# Redesigning a minibinder against the rhodanese domain-containing protein from *Lachnoclostridium* sp. An14

Target, the rhodanese domain-containing protein: MITGDLLDRWLDQGVPLLLADLRSREEYESGHLRGAVNVPFEELFGAAGEWRDGAELSDGLRELSGALRSLPPGAPLVFYCGRGAKSMRACGRLCRLGWPVADLAGGLLYYRGKYL

Starting binder, a 67-residue minibinder: QESFEEIKKEMESSDFLKKWEKEKDRILKELGEDEGFTEEDLRYMFFRFWEMGYNNVDAFIDFILDR

The predicted pose of the binder on its target:
């Protein structure tokens, strides 16, 4: 879990990272963090979050895995959503699989940084 | 950034485990069947909520449902 201040510091410093917006495409198109890709939660885990580890990678997980491979080893995959619940769930699932994940505490609702 | 092994060790702490064991049946009943959550999902998320200083189960349920 990271704060908006830490995220802004990483972005200011040019830290290699992948920033993923888990909201709907409509929400993303209405405004999103600069540099974020949109991978709606359902594309990662299904509409009810039914994906389980050991299953074939979803289309969304394949997309994120591919994007991470284009970055230096250890670059964080940073999730955010509206309030932080979906991003926390995504982080919980992927960190147990060894993914280099973090989530933005409070989502966009509480983000007061300069990248929105 | 905490590794998953550090998080797992903290989730086994006596104080958190007592709180989780007290509340988990209600949490699973309110959330588990219709939203695709596993017990593992909810335990991790409740730990993160508790770690932030919150322990109100009603507030947790609202947070999970993104309301």
């Amino acid at each position: 879990m990271i704060t908006g201040d830490l995220l802004d510091r990483w972005l200011d410093q040019g830290v290699p990272l992948l920033l993923a917006d888990l909201r709907s495409r409509e929400e993303y198109e209405s405004g999103h963090l600069r540099g974020a890709v949109n991978v709606p939660f359902e594309e990662l885990f299904g509409a009810a979050g039914e994906w389980r580890d050991g299953a074939e990678l979803s289309d969304g997980l394949r997309e994120l895995s591919g994007a991470l491979r284009s970055l230096p080893p250890g670059a964080p995959l940073v999730f955010y959503c509206g309030r932080g619940a979906k991003s926390m769930r995504a982080c919980g699932r992927l960190c147990r699989l060894g993914w280099p994940v973090a989530d933005l505490a409070g989502g966009l609702l509480y983000y007061r940084g300069k990248y929105l | 950034q905490e590794s998953f092994e550090e998080i797992k060790k903290e989730m086994e702490s006596s104080d958190f485990l007592k709180k989780w064991e007290k509340e988990k049946d209600r949490i699973l009943k309110e959330l588990g069947e219709d939203e695709g959550f596993t017990e593992e999902d909810l335990r991790y998320m409740f730990f993160r909520f508790w770690e932030m200083g919150y322990n109100n189960v009603d507030a947790f349920i609202d947070f999970i449902l993104d309301r």

The structures described here are computed models, and the binding outcomes were estimated from predicted interfaces; none of it has been measured in the laboratory.

## Gln1Met

The first variant replaced the binder's N-terminal Gln1 with Met, and the starting design served as the reference. The predicted interaction gained strength over that reference, so Met1 was carried forward. Gln1 lies in a loop, where its side chain had hydrogen-bonded to the backbone of the target's Val101. Met1 gave up that bond and packed against the target's Pro76, Pro100 and Val101 instead. The likely reason is that a flexible, greasy side chain suits a patch built from prolines and a valine better than an amide does. One contact was lost elsewhere: the binder's Glu40 no longer packed on the target's Arg96.

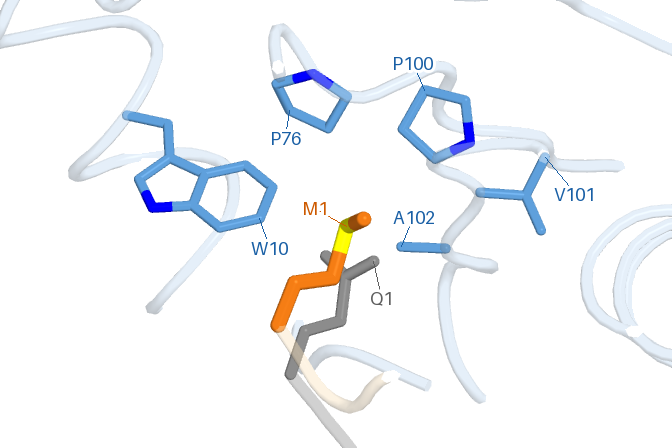
Close-up of Gln1Met, with the old side chain in gray, the new one in orange and the target's residues, including Pro76, Pro100 and Val101, in blue. Only one of the repeated predictions is pictured each time, with dashes for its possible hydrogen bonds; some don't hold up in repeat predictions, and the text doesn't count them.

## Ser3Thr + Phe4Trp

This variant carried two neighboring mutations near the binder's N-terminus, Ser3Thr and Phe4Trp. Its predicted binding call was improved relative to the reference, and both changes were kept. Position 3, in the loop, had no steady contact with the target before or after. Position 4, at the start of helix 1, packed on the target's Cys95 and Arg96 as Phe and continued to do so as Trp. The larger aromatic surface of Trp may account for the gain, but the two mutations were made together and neither can be credited alone. The binder's Glu40 also recovered its packing on Arg96, and the backbone of Gly36 gained a hydrogen bond to the target's Arg52.

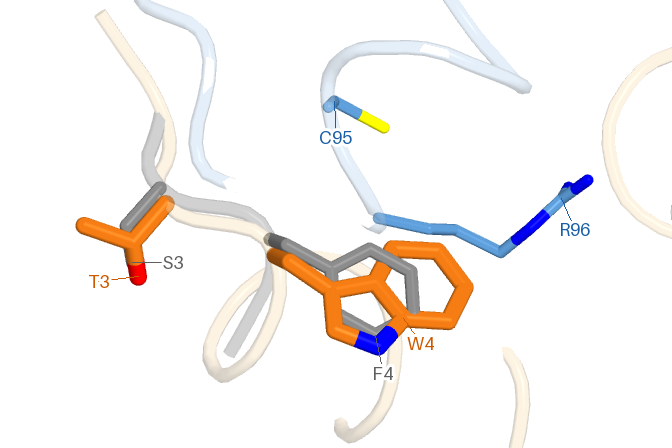
Close-up of Ser3Thr and Phe4Trp with the target's Cys95 and Arg96.

## Phe49Tyr

Against this target, the Phe49Tyr variant was predicted to be about as good a binder as the reference, which therefore stayed as it was. Residue 49 sits in helix 3 of the binder but makes no steady contact with the target, either as Phe or as Tyr. Adding a hydroxyl group at a site away from the interface would be expected to matter little. The model did show a new hydrogen bond from the backbone of the binder's Arg67 to the target's Arg83, with no clear benefit to the prediction.

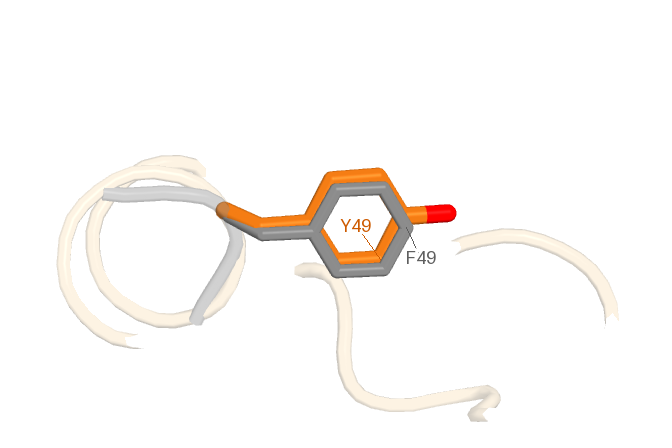
Close-up of Phe49Tyr, where no target residue is close enough to be drawn.

## Glu35Ile + Tyr44Arg

Here a loop residue and a helix 3 residue changed together, Glu35 to Ile and Tyr44 to Arg. The predicted interaction lost a great deal of strength against the reference, and the variant was dropped. In the reference, Glu35 made only slight contact with the target's Ala48 and Arg89, whereas Tyr44 packed on Met88 and Gly92. The model could not place either new side chain with confidence, so the new contacts are unknown. Exchanging an aromatic ring for a charged chain beside Met88 probably hurt, though this pair alone cannot show how much each mutation contributed.

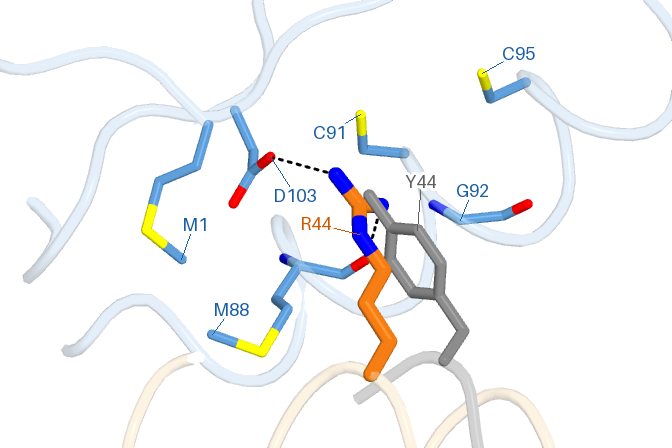
Close-up of Tyr44Arg with the target's Met88, Gly92 and nearby residues.

## Phe63Tyr

For Phe63Tyr, the predicted binding call was weakened relative to the reference, and Phe63 was retained. This helix 4 residue packed on the target's Gly84, Ala85 and Met88. Tyr63 preserved all of that packing, extended it to Arg83, and added side-chain hydrogen bonds to the backbone of Arg83 and Gly84. On contacts alone it looked richer, yet the binder's Met45 lost its packing on Ala85. One possible reading is that a polar hydroxyl is costly to bury in a mostly nonpolar pocket, and that the new hydrogen bonds did not repay the cost.

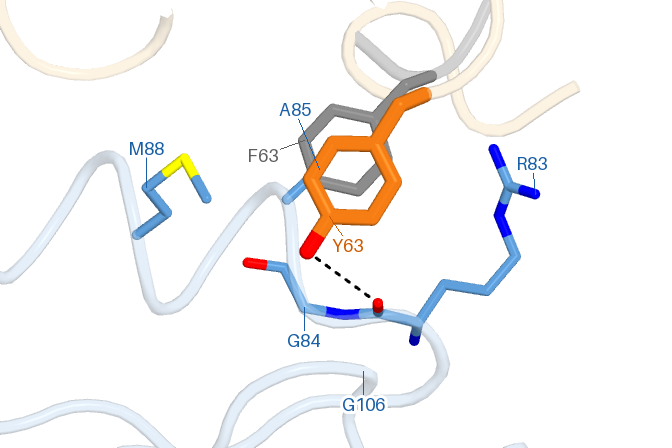
Close-up of Phe63Tyr with the target's Arg83, Gly84, Ala85 and Met88.

## Ile7Ser

The Ile7Ser variant was predicted to be a far worse binder of this target than the reference, so Ile7 stayed. Ile7 lies in helix 1 and made only light contact with the target's Cys95; Ser7 made no steady contact at all. That small direct loss seems out of proportion to the result. The binder's Tyr44 also changed partners, giving up its packing on Met88 and gaining packing on Cys95. Ser is smaller and more polar than Ile, so the mutation may have weakened the nonpolar support around helix 1, but the contacts do not prove it.

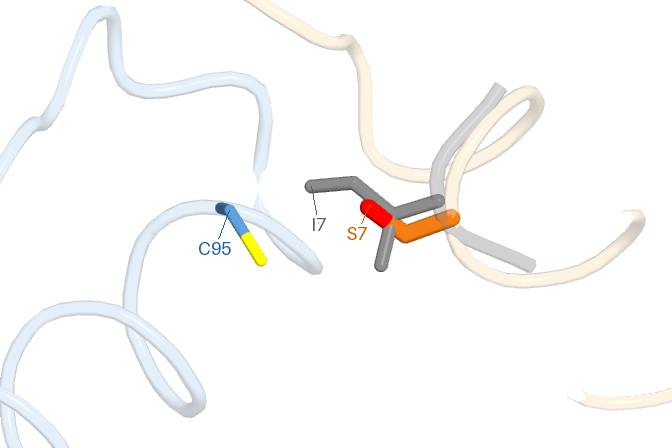
Close-up of Ile7Ser with the target's Cys95.

## Tyr44Asn

This variant changed Tyr44 alone, to Asn. The predicted interaction lost much of its strength against the reference, and Tyr44 remained in place. The ring's packing on the target's Met88 and Gly92 disappeared, and Asn44 found no steady contact to replace it. The whole pose shifted. Glu35 gained a salt bridge with the target's Arg89, and Arg48 one with Asp103, while Asp41 lost its salt bridge with Arg89, Thr38 its packing on Arg52, and Gly36 its backbone hydrogen bond to Arg89. A short polar side chain probably cannot fill the space of an aromatic ring here, and the new salt bridges did not make up for it in the prediction.

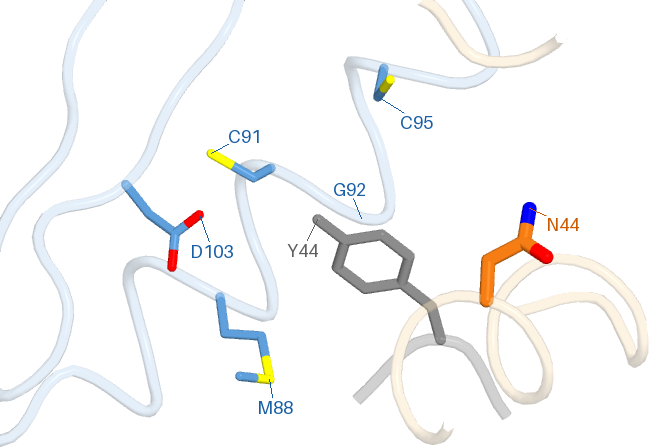
Close-up of Tyr44Asn with the target's Met88, Gly92 and nearby residues.

## Arg48Leu

For Arg48Leu, the predicted binding call was strongly weakened relative to the reference, and Arg48 was kept. In helix 3, Arg48 packed its long side chain on the target's Met1 and Met88. The starting design had also shown it in a salt bridge with the target's Asp103. Leu48 could not be placed confidently, so its own contacts cannot be described. Leu is nonpolar, as the two methionines are, but it is shorter than Arg and has no positive charge to offer the nearby aspartate, which may be why it was a poor substitute.

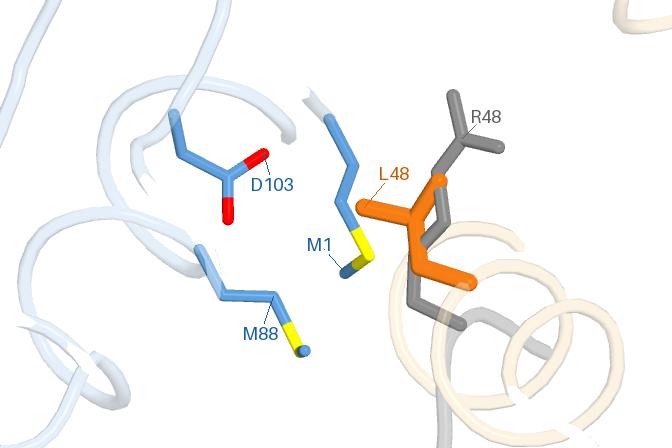
Close-up of Arg48Leu with the target's Met1, Met88 and Asp103.

## Trp4Gln + Gly36Trp

Two distant positions changed in this variant, Trp4 to Gln in helix 1 and Gly36 to Trp in the loop before helix 3. It was predicted to be a far worse binder of the target than the reference, and neither mutation was carried forward. Trp4 had packed on the target's Cys95 and Arg96, while Gly36 had used its backbone to hydrogen-bond to Arg52 and Arg89. Neither replacement could be modelled with confidence. Losing an aromatic surface and putting a bulky side chain where there had been none are both plausible causes, but the pair does not separate them.

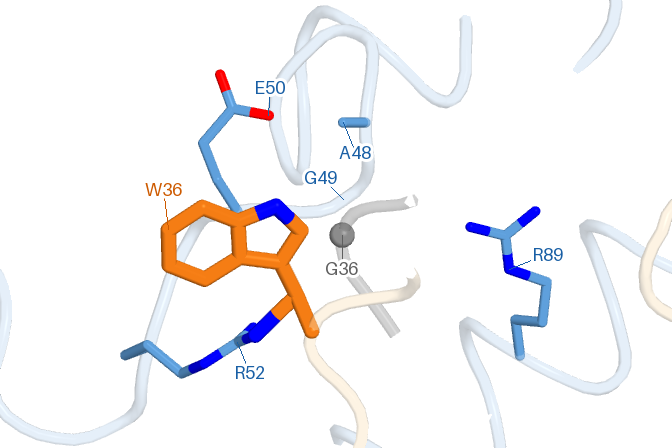
Close-up of Gly36Trp with the target's Arg52, Arg89 and nearby residues.

## Glu51Val

The predicted interaction of the Glu51Val variant lost strength against the reference, so Glu51 was retained. Near the end of helix 3, Glu51 made no more than glancing contact with the target's Met1, and Val51 made no steady contact. No other contact was seen to change. The mutation removed a negative charge and shortened the side chain, but the contacts offer little to explain why the prediction fell.

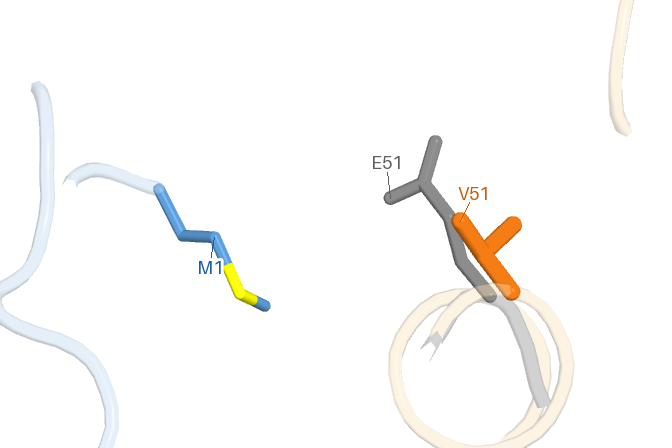
Close-up of Glu51Val with the target's Met1.

## Tyr44His

For Tyr44His, the predicted binding call was much weakened relative to the reference, and Tyr44 again stayed. His44 still packed on the target's Gly92 and gained a hydrogen bond to Arg96, but it lost the packing on Met88. Nearby, Gly36 lost its backbone hydrogen bond to Arg52, Asp41 its salt bridge with Arg89, and Met45 its packing on Ala85. His is aromatic too, but smaller and more polar than Tyr. Contact with Met88 may therefore be what this position most needs, since Asn44 lost it as well.

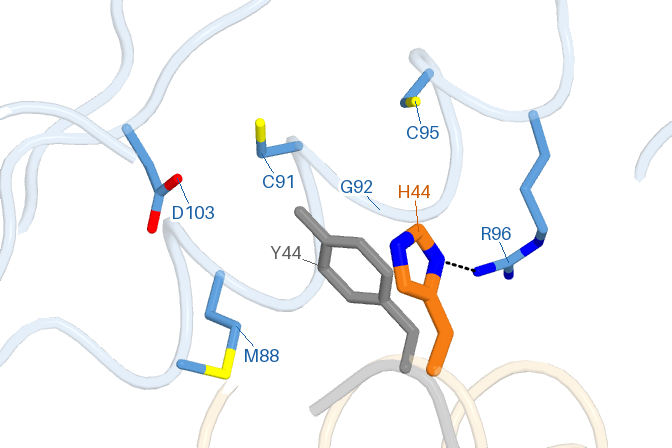
Close-up of Tyr44His with the target's Met88, Gly92, Arg96 and nearby residues.

## Glu35Lys

Against this target, the Glu35Lys variant was predicted to bind about as well as the reference, which was left unchanged. Lys35, like Glu35, made only marginal contact with the target's Ala48 and Arg89. The mutation reversed the charge of the side chain, yet the prediction hardly moved, presumably because this loop position is only loosely engaged. The binder's Glu40 lost its packing on Arg96, again without a clear effect.

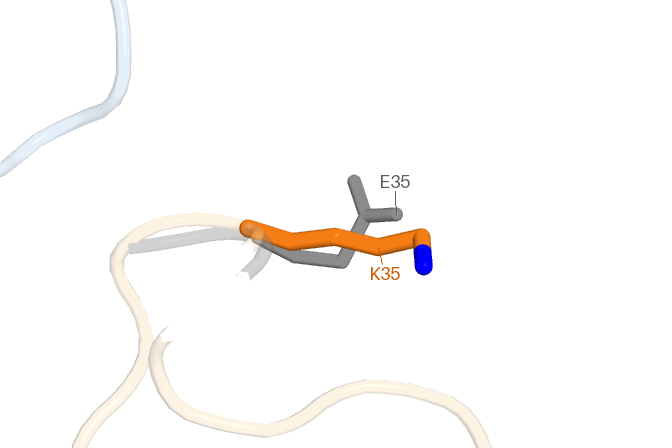
Close-up of Glu35Lys, where no target residue is close enough to be drawn.

## Ile7Thr + Glu35Met

This variant joined Ile7Thr in helix 1 with Glu35Met in the loop. The predicted interaction lost strength against the reference, and both original residues were kept. Thr7 lost the light contact that Ile7 had made with the target's Cys95, while Met35 touched Ala48 and Arg89 as slightly as Glu35 had. The pair cannot assign blame by itself. Still, Ile7Ser had been harmful alone and Glu35Lys had been neutral, which makes the more polar residue at position 7 the likelier source of the loss.

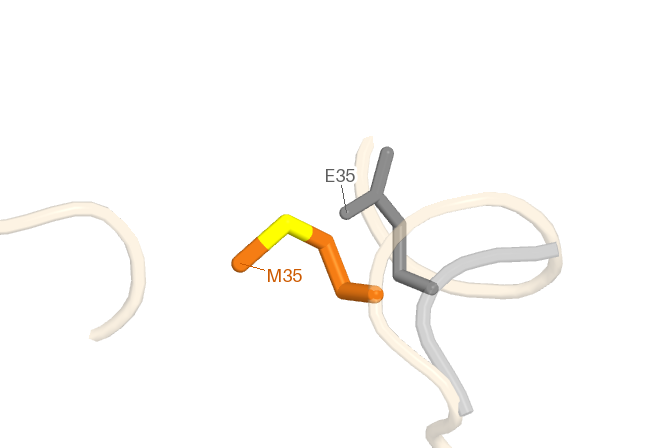
Close-up of Glu35Met, where no target residue is close enough to be drawn.

## Phe37Tyr + Asp66Gly

Two loop residues changed here, Phe37 to Tyr and Asp66 to Gly. The predicted binding call was essentially unchanged relative to the reference, and the mutations were not adopted. Tyr37 packed on the target's Arg89 just as Phe37 had. Gly66, with no side chain, lost the packing and salt bridge that Asp66 had made with Arg83, although the backbone of Phe63 gained a hydrogen bond to that same arginine. This replacement contact may have softened the loss, but with both mutations present, small opposing effects cannot be ruled out.

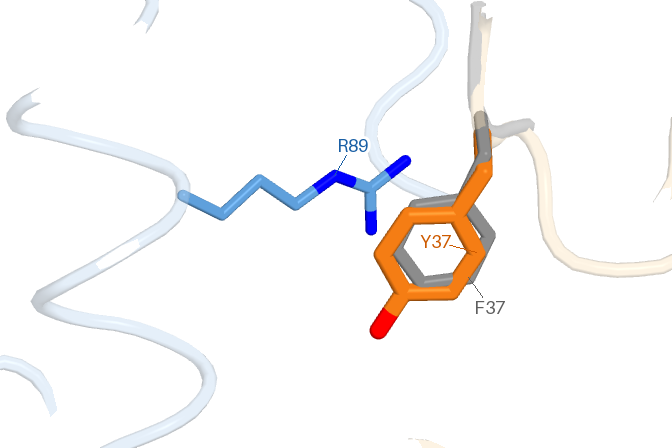
Close-up of Phe37Tyr with the target's Arg89.

## Ile64Ala

The Ile64Ala variant was predicted to be a better binder of the target than the reference, and Ala64 was carried forward. Residue 64, in helix 4, only grazed the target's Ala85, both before and after. Around it the contacts were rearranged: Asp41 gained packing on Arg89 and Arg93, and Asp66 on Ala85, while Asp41 lost its salt bridge with Arg89, Gly36 its backbone hydrogen bond to Arg89, and Met45 its packing on Ala85. The smaller side chain may have let its surroundings settle more favorably, but this mixed exchange does not clearly explain the gain.

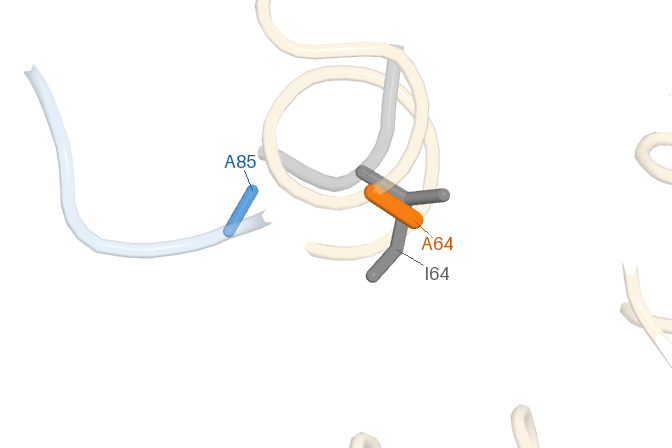
Close-up of Ile64Ala with the target's Ala85.

## Phe37Trp

The predicted interaction of the Phe37Trp variant lost strength against the reference, which now included Ala64, so Phe37 was kept. Trp37 still packed on the target's Arg89. Gly36 regained its backbone hydrogen bond to Arg89 and Asp41 its salt bridge with the same residue, though Asp41 lost its packing there. These contacts do not account for the weaker prediction; the extra bulk of Trp in this loop is one possible cause.

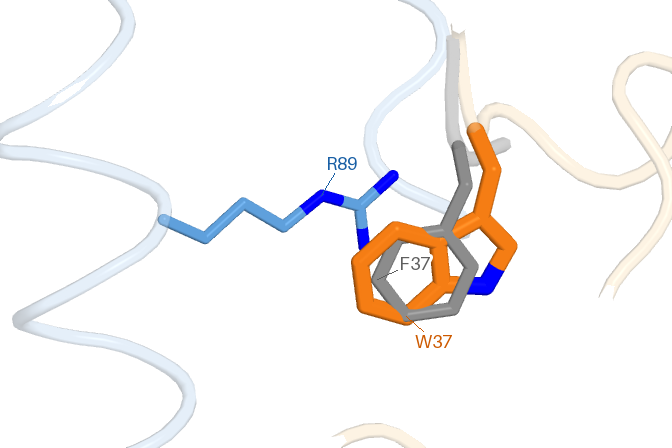
Close-up of Phe37Trp with the target's Arg89.

## The final design

The best design overall was the one carrying Gln1Met, Ser3Thr, Phe4Trp and Ile64Ala, and it was predicted to bind far better than the starting design.

Final binder: METWEEIKKEMESSDFLKKWEKEKDRILKELGEDEGFTEEDLRYMFFRFWEMGYNNVDAFIDFALDR

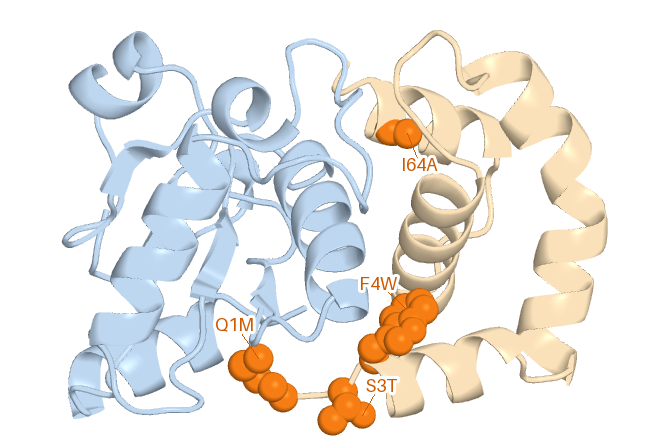
The whole final complex, with the target in pale blue, the binder in pale orange and the side chains that differ from the start shown as orange spheres.

## What this target wants from a binder

The predictions favor a nonpolar core ringed by charge. At the core, position 44 needs Tyr: Asn and His each failed badly alone, and Arg failed in a pair. Its neighbor in the interface, position 63, did better as Phe than as Tyr, even though Tyr added hydrogen bonds. Both residues pack on the target's Met88, so filling that surface appears to matter more than collecting polar contacts.

At the binder's N-terminus, Met1 suits the target's Pro76, Pro100 and Val101. A large aromatic at position 4 is favored against Cys95 and Arg96, though Trp4 arrived together with Thr3, and Gln4 was tried only alongside Trp36. Position 7 seems to need a nonpolar residue such as Ile, despite touching the target so little.

The target's arginines call for acidic partners. Asp41 bridges to Arg93 in the final model, and Glu40 packs on Arg96, but neither was mutated, so their importance is inferred from contacts alone. Arg48 should stay, as it lies across Met1 and Met88, near Asp103. In the loop, Phe37 is preferred to Trp, and Gly36 is best left alone, with the caution that its replacement was tested only in a pair.

Position 35 tolerates change, at least to Lys, and offers little to gain. Contact with the target is not the whole story, however: Ala64 helped and Val51 hurt at positions that scarcely meet it. The main things to avoid are polar replacements at positions 7 and 44, and the assumption that an added hydrogen bond or salt bridge will pay for lost packing.